# Tuning a nanobody against a charged helical surface

A protein surface rich in glutamate and lysine is a difficult thing to grip. Its charges are comfortable in water, and a binder that covers them has to replace that water with suitable partners while also fitting the few nonpolar side chains in between. The target here, a DUF465 domain-containing protein from Wenzhouxiangellaceae, presents this problem on a largely helical site.

Nothing is measured in a lab: the structures and the effects of all substitutions are computed predictions.

Target sequence: MSQSVIEKFRKFLSREERERILKREKLHKILKKMRKKQKELEEELAECHDVETASKLRKKIRILQEQRRKGTEMLAELRRLARQAEGGSHQSR

Starting nanobody: QVQLVESGGSLVQPGGSLRLSCAASGRIFSIQTMGWFRQAPGKEREFVAAIFWRSGLANYADSAKGRFTLSRDNTKNTVYLQMNSLKPDDTAVYYCAAKVRLPGASPGEKTDYWGQGTQVTVSS

The predicted pose of the binder on its target:
């Protein structure tokens, strides 16, 4: 392969790696916001004395817990794939 | 630094309706709870209704259930109390109340604010 083609290929791989890093960082930030939201809903539940409202709050909290679980699994998978790609193609940085 | 401004109190006939509003202004990091209390002459202030800000779910005192509806405008830090089927026993000064976290406060450190009150009179 010519030097110019090799350099374009390296820039392409660097862009893909950057996009993967940004995707993982975005997901991490979303998960942090979900954790904060869940804590705030738990505070509301602790102050709630109405049975119907408490039931609705518990339901909202359970849905959020499941979403966080799925997001954590997705982030773990993205990190696993990133390590796999680095192991097959060495990155000095 | 935080101000609650009520409006909508009036004289109304039994069976009538009123809509109260309350806007919170000032430096607020987050609202936890916002709602209404009332105080009739010679009586202690009593809870009417409040909305949990994060969930948007409302709580009502037994005396308000079925007749009053609390709603909010999240973008204006405003709550509305729609009062239907009003009775003379509903005559009171209605106070807006909010539990907020101020900028720079520790998590869980909340401060209560009260409005000046708006008079609701139900009489023929």
């Amino acid at each position: 392969m010519s030097q110019s083609v090799i350099e374009k290929f390296r820039k392409f791989l660097s862009r893909e790696e950057r996009e993967r890093i940004l995707k993982r960082e975005k997901l991490h930030k979303i998960l942090k916001k979900m954790r904060k939201k869940q804590k705030e809903l738990e505070e509301e539940l602790a102050e709630c004395h109405d049975v119907e409202t408490a039931s609705k709050l518990r339901k909202k909290i359970r849905i959020l817990q499941e979403q966080r679980r799925k997001g954590t699994e997705m982030l773990a998978e993205l990190r696993r794939l990133a390590r796999q790609a680095e192991g097959g193609s060495h990155q000095s940085r | 630094q935080v101000q609650l401004v009520e409006s909508g109190g009036s004289l109304v006939q039994p069976g009538g309706s009123l809509r109260l509003s309350c806007a919170a202004s000032g430096r607020i990091f987050s609202i936890q709870t916002m709602g209404w209390f009332r105080q009739a002459p010679g009586k202690e202030r009593e809870f009417v209704a409040a909305i949990f800000w994060r969930s948007g779910l409302a709580n009502y005192a037994d005396s308000a259930k079925g007749r009053f509806t609390l709603s909010r405008d999240n973008t204006k830090n405003t709550v509305y109390l729609q009062m239907n089927s009003l009775k003379p026993d509903d005559t009171a000064v209605y106070y807006c109340a909010a539990k907020v976290r101020l900028p720079g406060a520790s998590p869980g450190e909340k401060t209560d604010y009260w409005g000046q009150g708006t008079q609701v009179t139900v009489s023929s």

Residues are numbered sequentially along each chain, without an antibody numbering scheme. Each design is built on the running best and compared with it, beginning with the starting nanobody. Substitutions are always in the binder.

## 1. Position 52

The first substitution is F to I at position 52, in CDR2, where the phenyl ring rests against target E44, E47, C48, T53 and L57. Predicted binding is sharply reduced, and the design is dropped. No reliable pose emerges. Isoleucine is also hydrophobic, so the ring's size and flat shape probably matter.

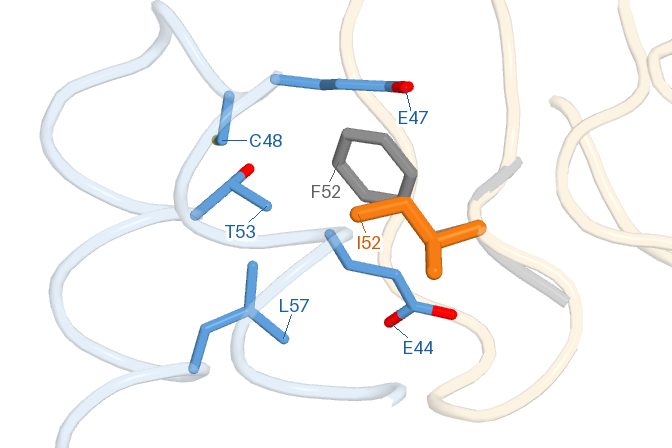
F to I at position 52, overlaid on the earlier pose, with the old side chain gray, the new one orange, and target E44, E47, C48, T53 and L57 blue. Each close-up shows one of several predicted models, with close polar atoms joined by dashes; the text goes by what most predictions agree on, which may be fewer bonds.

## 2. Position 52

F to K at position 52 exchanges the same ring, with its contacts to target E44 and E47, for a positive charge. The modelled interface deteriorates severely, so F52 stays. The complex cannot be placed with confidence, which suggests that an opposite charge near these glutamates does not make up for lost packing.

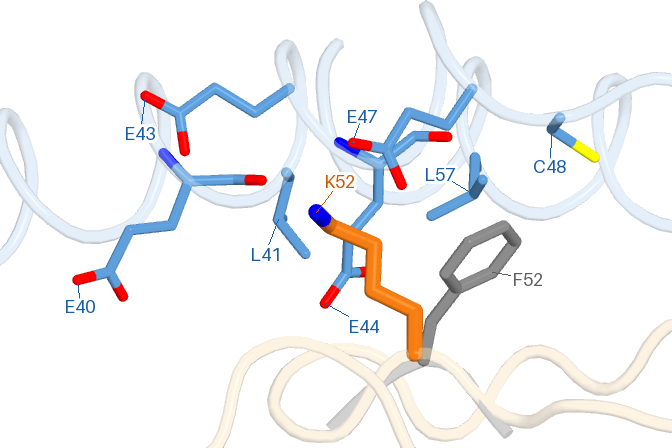
F to K at position 52, overlaid on the earlier pose near target E44, E47, C48 and L57.

## 3. Positions 29 and 99

This design combines F to S at position 29 (CDR1) with K to R at position 99 (CDR3). Binder F29 has no lasting target contact, and K99 only grazes target E47.

Predicted binding is improved, and both substitutions enter the running best. Binder R99 forms a salt bridge with target E47, binder N59 gains a hydrogen bond to target T53, and S29 makes no steady contact. Arginine's longer reach is a plausible explanation, but neither substitution is tested alone.

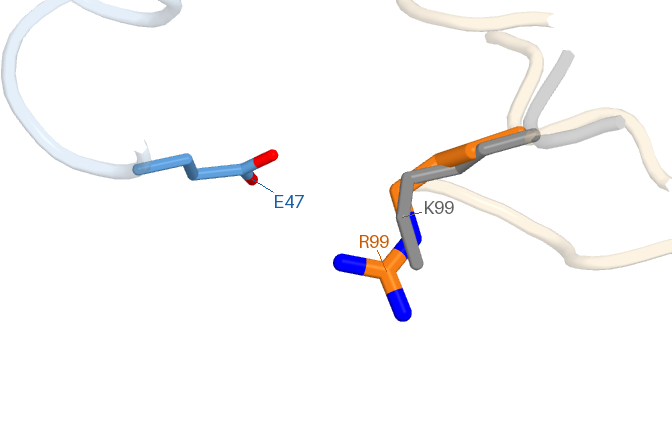
K to R at position 99, with target E47.

## 4. Position 55

Next is S to I at position 55, in CDR2. The serine hydrogen-bonds to target E44 through both backbone and side chain, and lies against target K60. The design comes out far behind in the prediction and is set aside. It has no dependable pose. Isoleucine lacks the hydroxyl and probably crowds a tight polar spot.

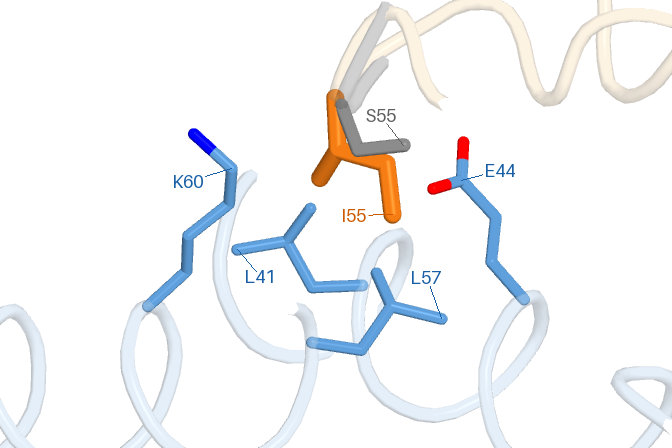
S to I at position 55, overlaid on the earlier pose among target L41, E44, L57 and K60.

## 5. Position 57

L to I at position 57 alters a CDR2 leucine that nestles against T53, K56, L57 and K60 of the target. This is predicted to diminish binding greatly, and the leucine is retained. No convincing pose is found. The two residues are isomers, but isoleucine branches closer to the backbone, which may spoil the fit or the loop's shape.

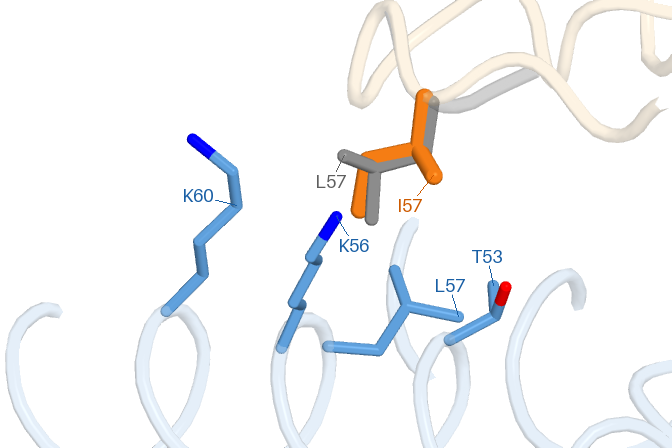
L to I at position 57, beside target T53, K56, L57 and K60.

## 6. Position 52

In the running best, binder F52 touches target E44, C48, T53 and L57. With F to H at position 52, predicted binding is heavily reduced, and the design is discarded. Its placement on the target is uncertain. Aromatic character alone seems insufficient, perhaps because histidine is smaller and more polar.

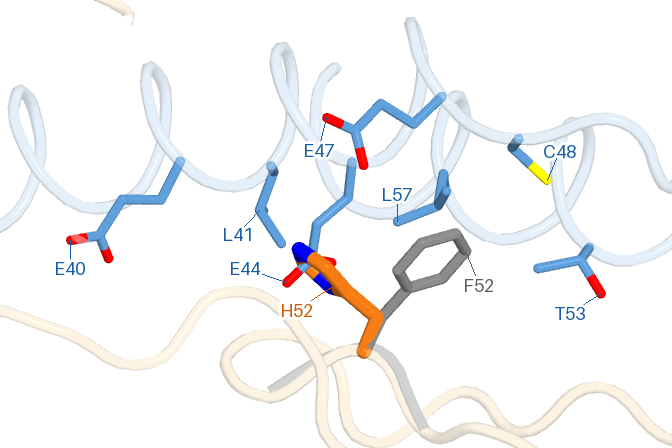
F to H at position 52, overlaid on the earlier pose near target E44, C48, T53 and L57.

## 7. Positions 52 and 57

Here F to V at position 52 accompanies L to I at position 57. Both original side chains contact target T53 and L57. The modelled interface deteriorates badly, and neither substitution is kept. There is no trustworthy pose. Since the isoleucine already has this effect alone, the design says little about valine.

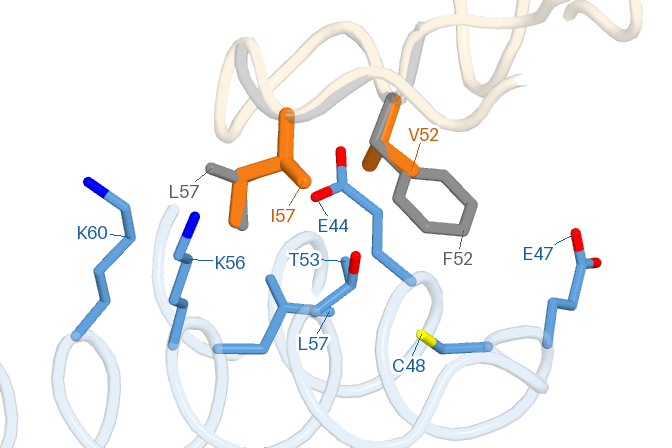
F to V at position 52 and L to I at position 57, overlaid on the earlier pose near target C48, T53, K56 and L57.

## 8. Positions 52 and 55

F to K at position 52 is paired with S to Y at position 55, replacing two residues that meet target E44. The pair comes out far behind in the prediction and is dropped. No clear pose forms. Tyrosine evidently does not rescue the lysine variant, though its own effect cannot be separated.

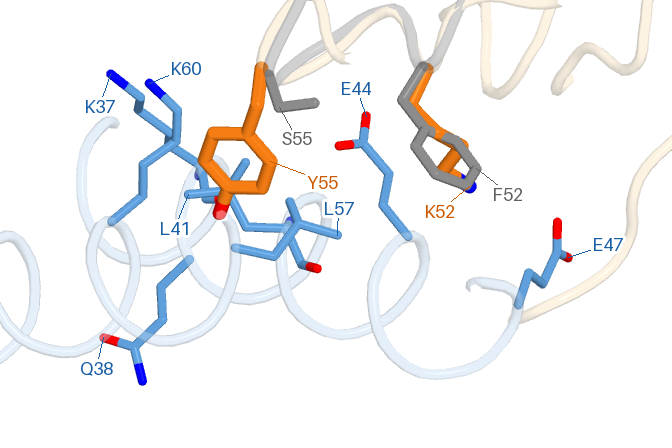
F to K at position 52 and S to Y at position 55, overlaid on the earlier pose near target L41, E44, E47 and K60.

## 9. Position 54

R to V at position 54 replaces a CDR2 arginine that packs along target K37, E40 and L41, forms a salt bridge with E40, and makes a backbone hydrogen bond to E44.

The substitution is predicted to boost binding and joins the running best. Valine keeps the packing and the backbone bond, giving up only the salt bridge. An exposed ion pair may be worth little here, while a compact nonpolar group probably suits target L41 and avoids a positive charge beside K37.

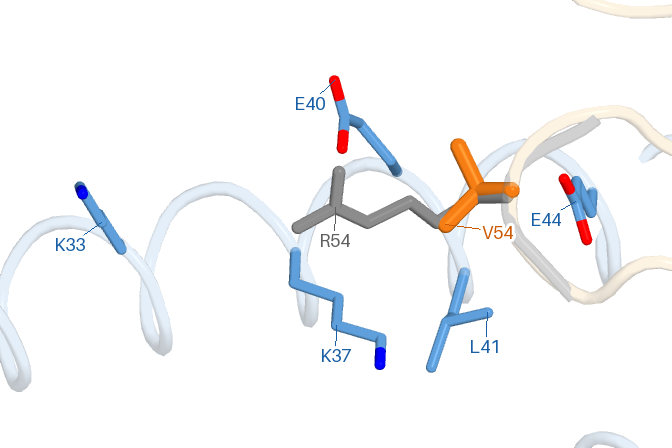
R to V at position 54, with target K37, E40, L41 and E44.

## 10. Position 32

The CDR1 glutamine replaced by Q to R at position 32 only brushes target E43, E44 and E47 in the running best. Predicted binding is essentially unchanged, so Q32 remains. The arginine gains a salt bridge to target E43 and a hydrogen bond to the backbone of E40, but binder R99 loses its bridge to target E47. Gain and loss may cancel.

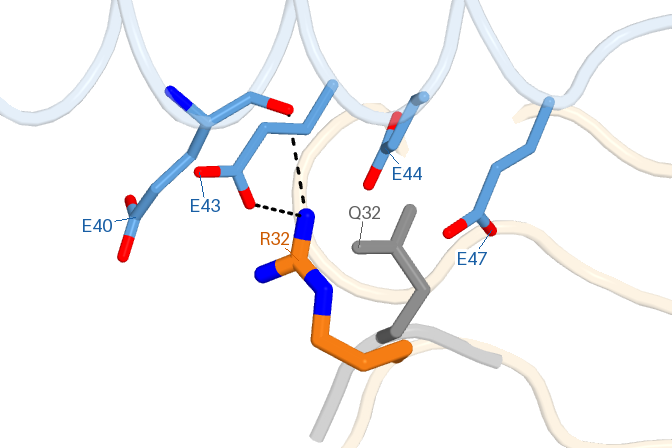
Q to R at position 32, with target E40, E43, E44 and E47.

## 11. Position 55

S to Q at position 55 puts a longer polar side chain in place of the serine that bonds to target E44 and touches K60. Predicted binding is reduced, and the serine stays.

Glutamine lies against target L41 instead, with neither bond to E44. Binder W53 also loses its backbone bond to target E44, and V54 loses contact with target K37 and E40. New contacts to target E43, H49 and T53 apparently do not compensate. As with isoleucine, a larger residue seems to disturb this turn.

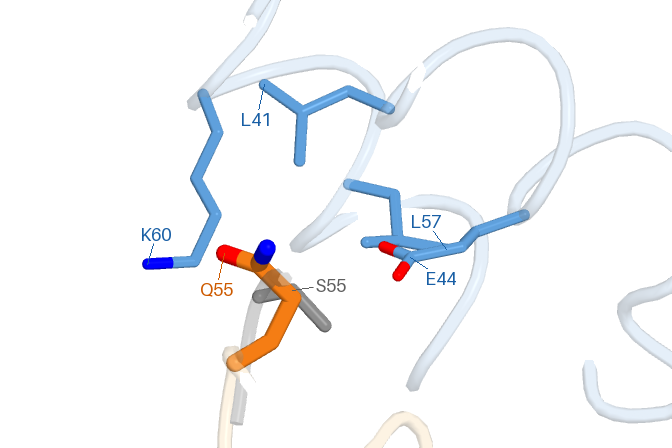
S to Q at position 55, with target L41, E44, L57 and K60.

## 12. Position 105

A to S at position 105 changes a CDR3 residue with no steady target contact. The prediction comes out about level, and the substitution is not carried forward. Serine makes no steady contact either, so its hydroxyl presumably has nothing to offer the interface.

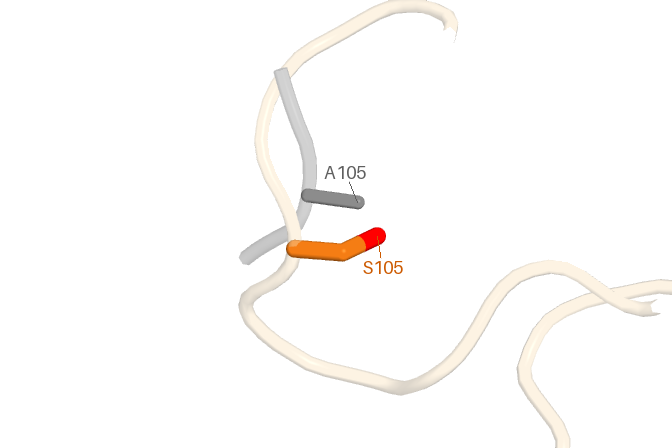
A to S at position 105, with no target residue near enough to be drawn.

## 13. Position 53

W to S at position 53 removes a bulky CDR2 side chain from a residue whose contact with the target is a backbone hydrogen bond to E44. The modelled interface improves, making this the running best.

Serine only skims target E44, and the neighbouring contacts shift. Binder T33 gains a hydrogen bond to target E47, and the backbone of binder A58 gains one to target T53. Binder F52 trades contact with target T53 for E47, while N59 loses its bond to target T53. Removing bulk may let the loops settle differently, though the contacts offer no single explanation.

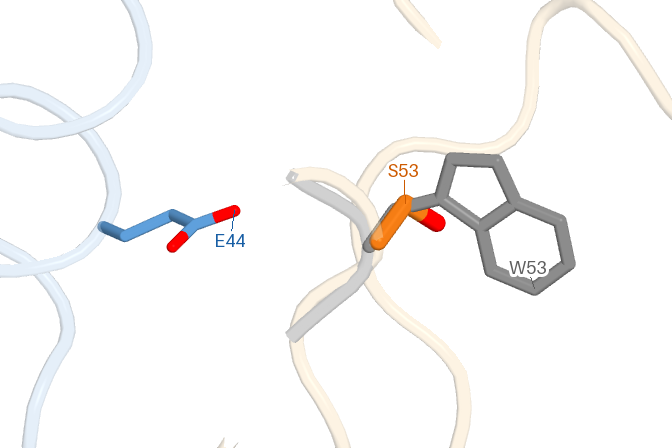
W to S at position 53, beside target E44.

## 14. Positions 53 and 55

S to W at position 53 restores the tryptophan, together with S to D at position 55. The first serine grazes target E44, and the second bonds to it twice. Predicted binding is drastically reduced, and both serines are kept. No credible pose results. Earlier designs dock with W53, so the likelier cause is aspartate repelling target E44, although it is not tested alone.

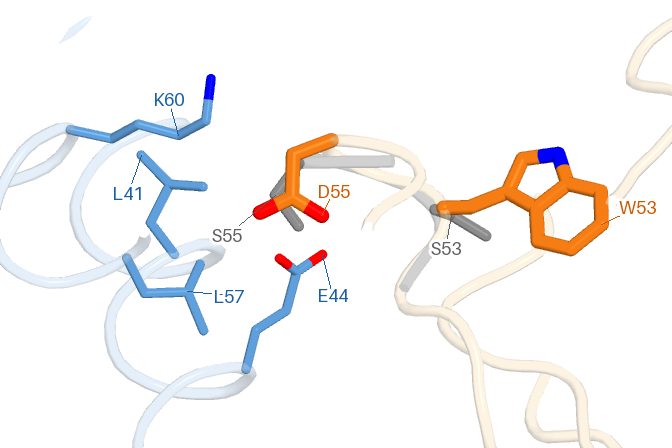
S to W at position 53 and S to D at position 55, overlaid on the earlier pose near target L41, E44, L57 and K60.

## 15. Positions 99 and 108

R to H at position 99 and G to P at position 108 both fall in CDR3. The arginine forms a salt bridge with target E47, while the glycine has no steady contact. Together they are predicted to diminish binding, and neither is adopted.

Histidine makes only a hydrogen bond to target E47, and proline stays out of contact. Binder K110 loses a salt bridge to target E43, and N59 trades packing on target T53 for a bond to the backbone of D50. Reduced positive charge, a stiffer loop or both could be responsible.

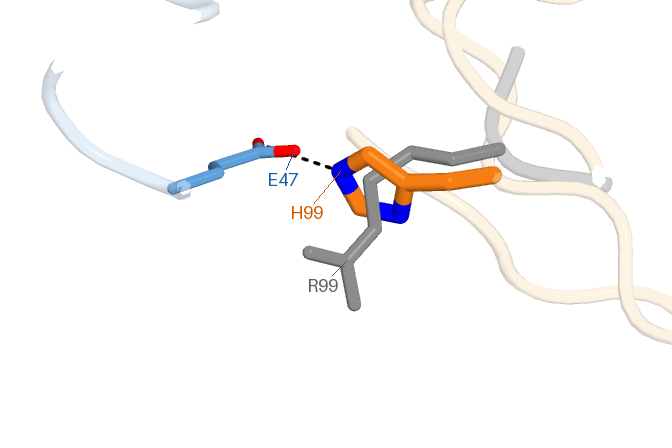
R to H at position 99, with target E47.

## 16. Position 52

F to D at position 52 replaces the ring that now lies against target E44, E47, C48 and L57. The modelled interface deteriorates steeply, so phenylalanine remains. No pose can be assigned with confidence. Like the other replacements here, aspartate probably cannot supply the ring's packing, and it adds negative charge beside two glutamates.

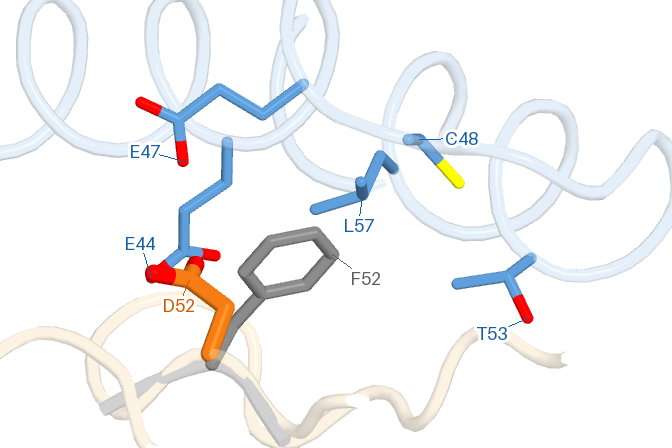
F to D at position 52, overlaid on the earlier pose near target E44, E47, C48 and L57.

## The resulting nanobody

The overall best is design 13, carrying S29, S53, V54 and R99. It comes out far ahead of the starting nanobody in the prediction, with a moderately confident interface.

Final sequence: QVQLVESGGSLVQPGGSLRLSCAASGRISSIQTMGWFRQAPGKEREFVAAIFSVSGLANYADSAKGRFTLSRDNTKNTVYLQMNSLKPDDTAVYYCAARVRLPGASPGEKTDYWGQGTQVTVSS

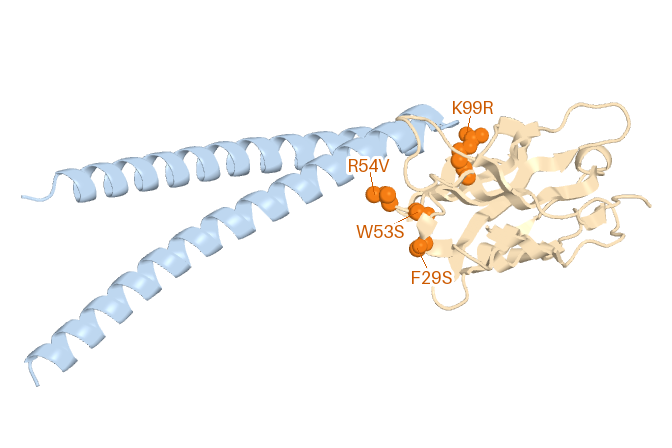
The final complex, with the target pale blue, the binder pale orange and the side chains that differ from the start as orange spheres.

## What this target wants

The predictions favor a closely fitted CDR2. That means phenylalanine at binder position 52 against target E44, E47, C48 and L57, serine at 55 bonding to target E44, and leucine at 57 against target T53, K56, L57 and K60. Between them, smaller residues are preferred to the originals: serine at 53 and nonpolar valine at 54.

Around this core, the modelled interface uses positive side chains. Binder R99, R101 and K110 pair with target E43 or E47, and framework K65 pairs with target D50, though only position 99 is varied among these.

The predictions argue against replacing the ring at 52, enlarging or charging position 55, and moving the branch point at 57. They also caution against prizing salt bridges for their own sake, since adding one at 32 brings no gain and the design that gives one up at 54 comes out ahead.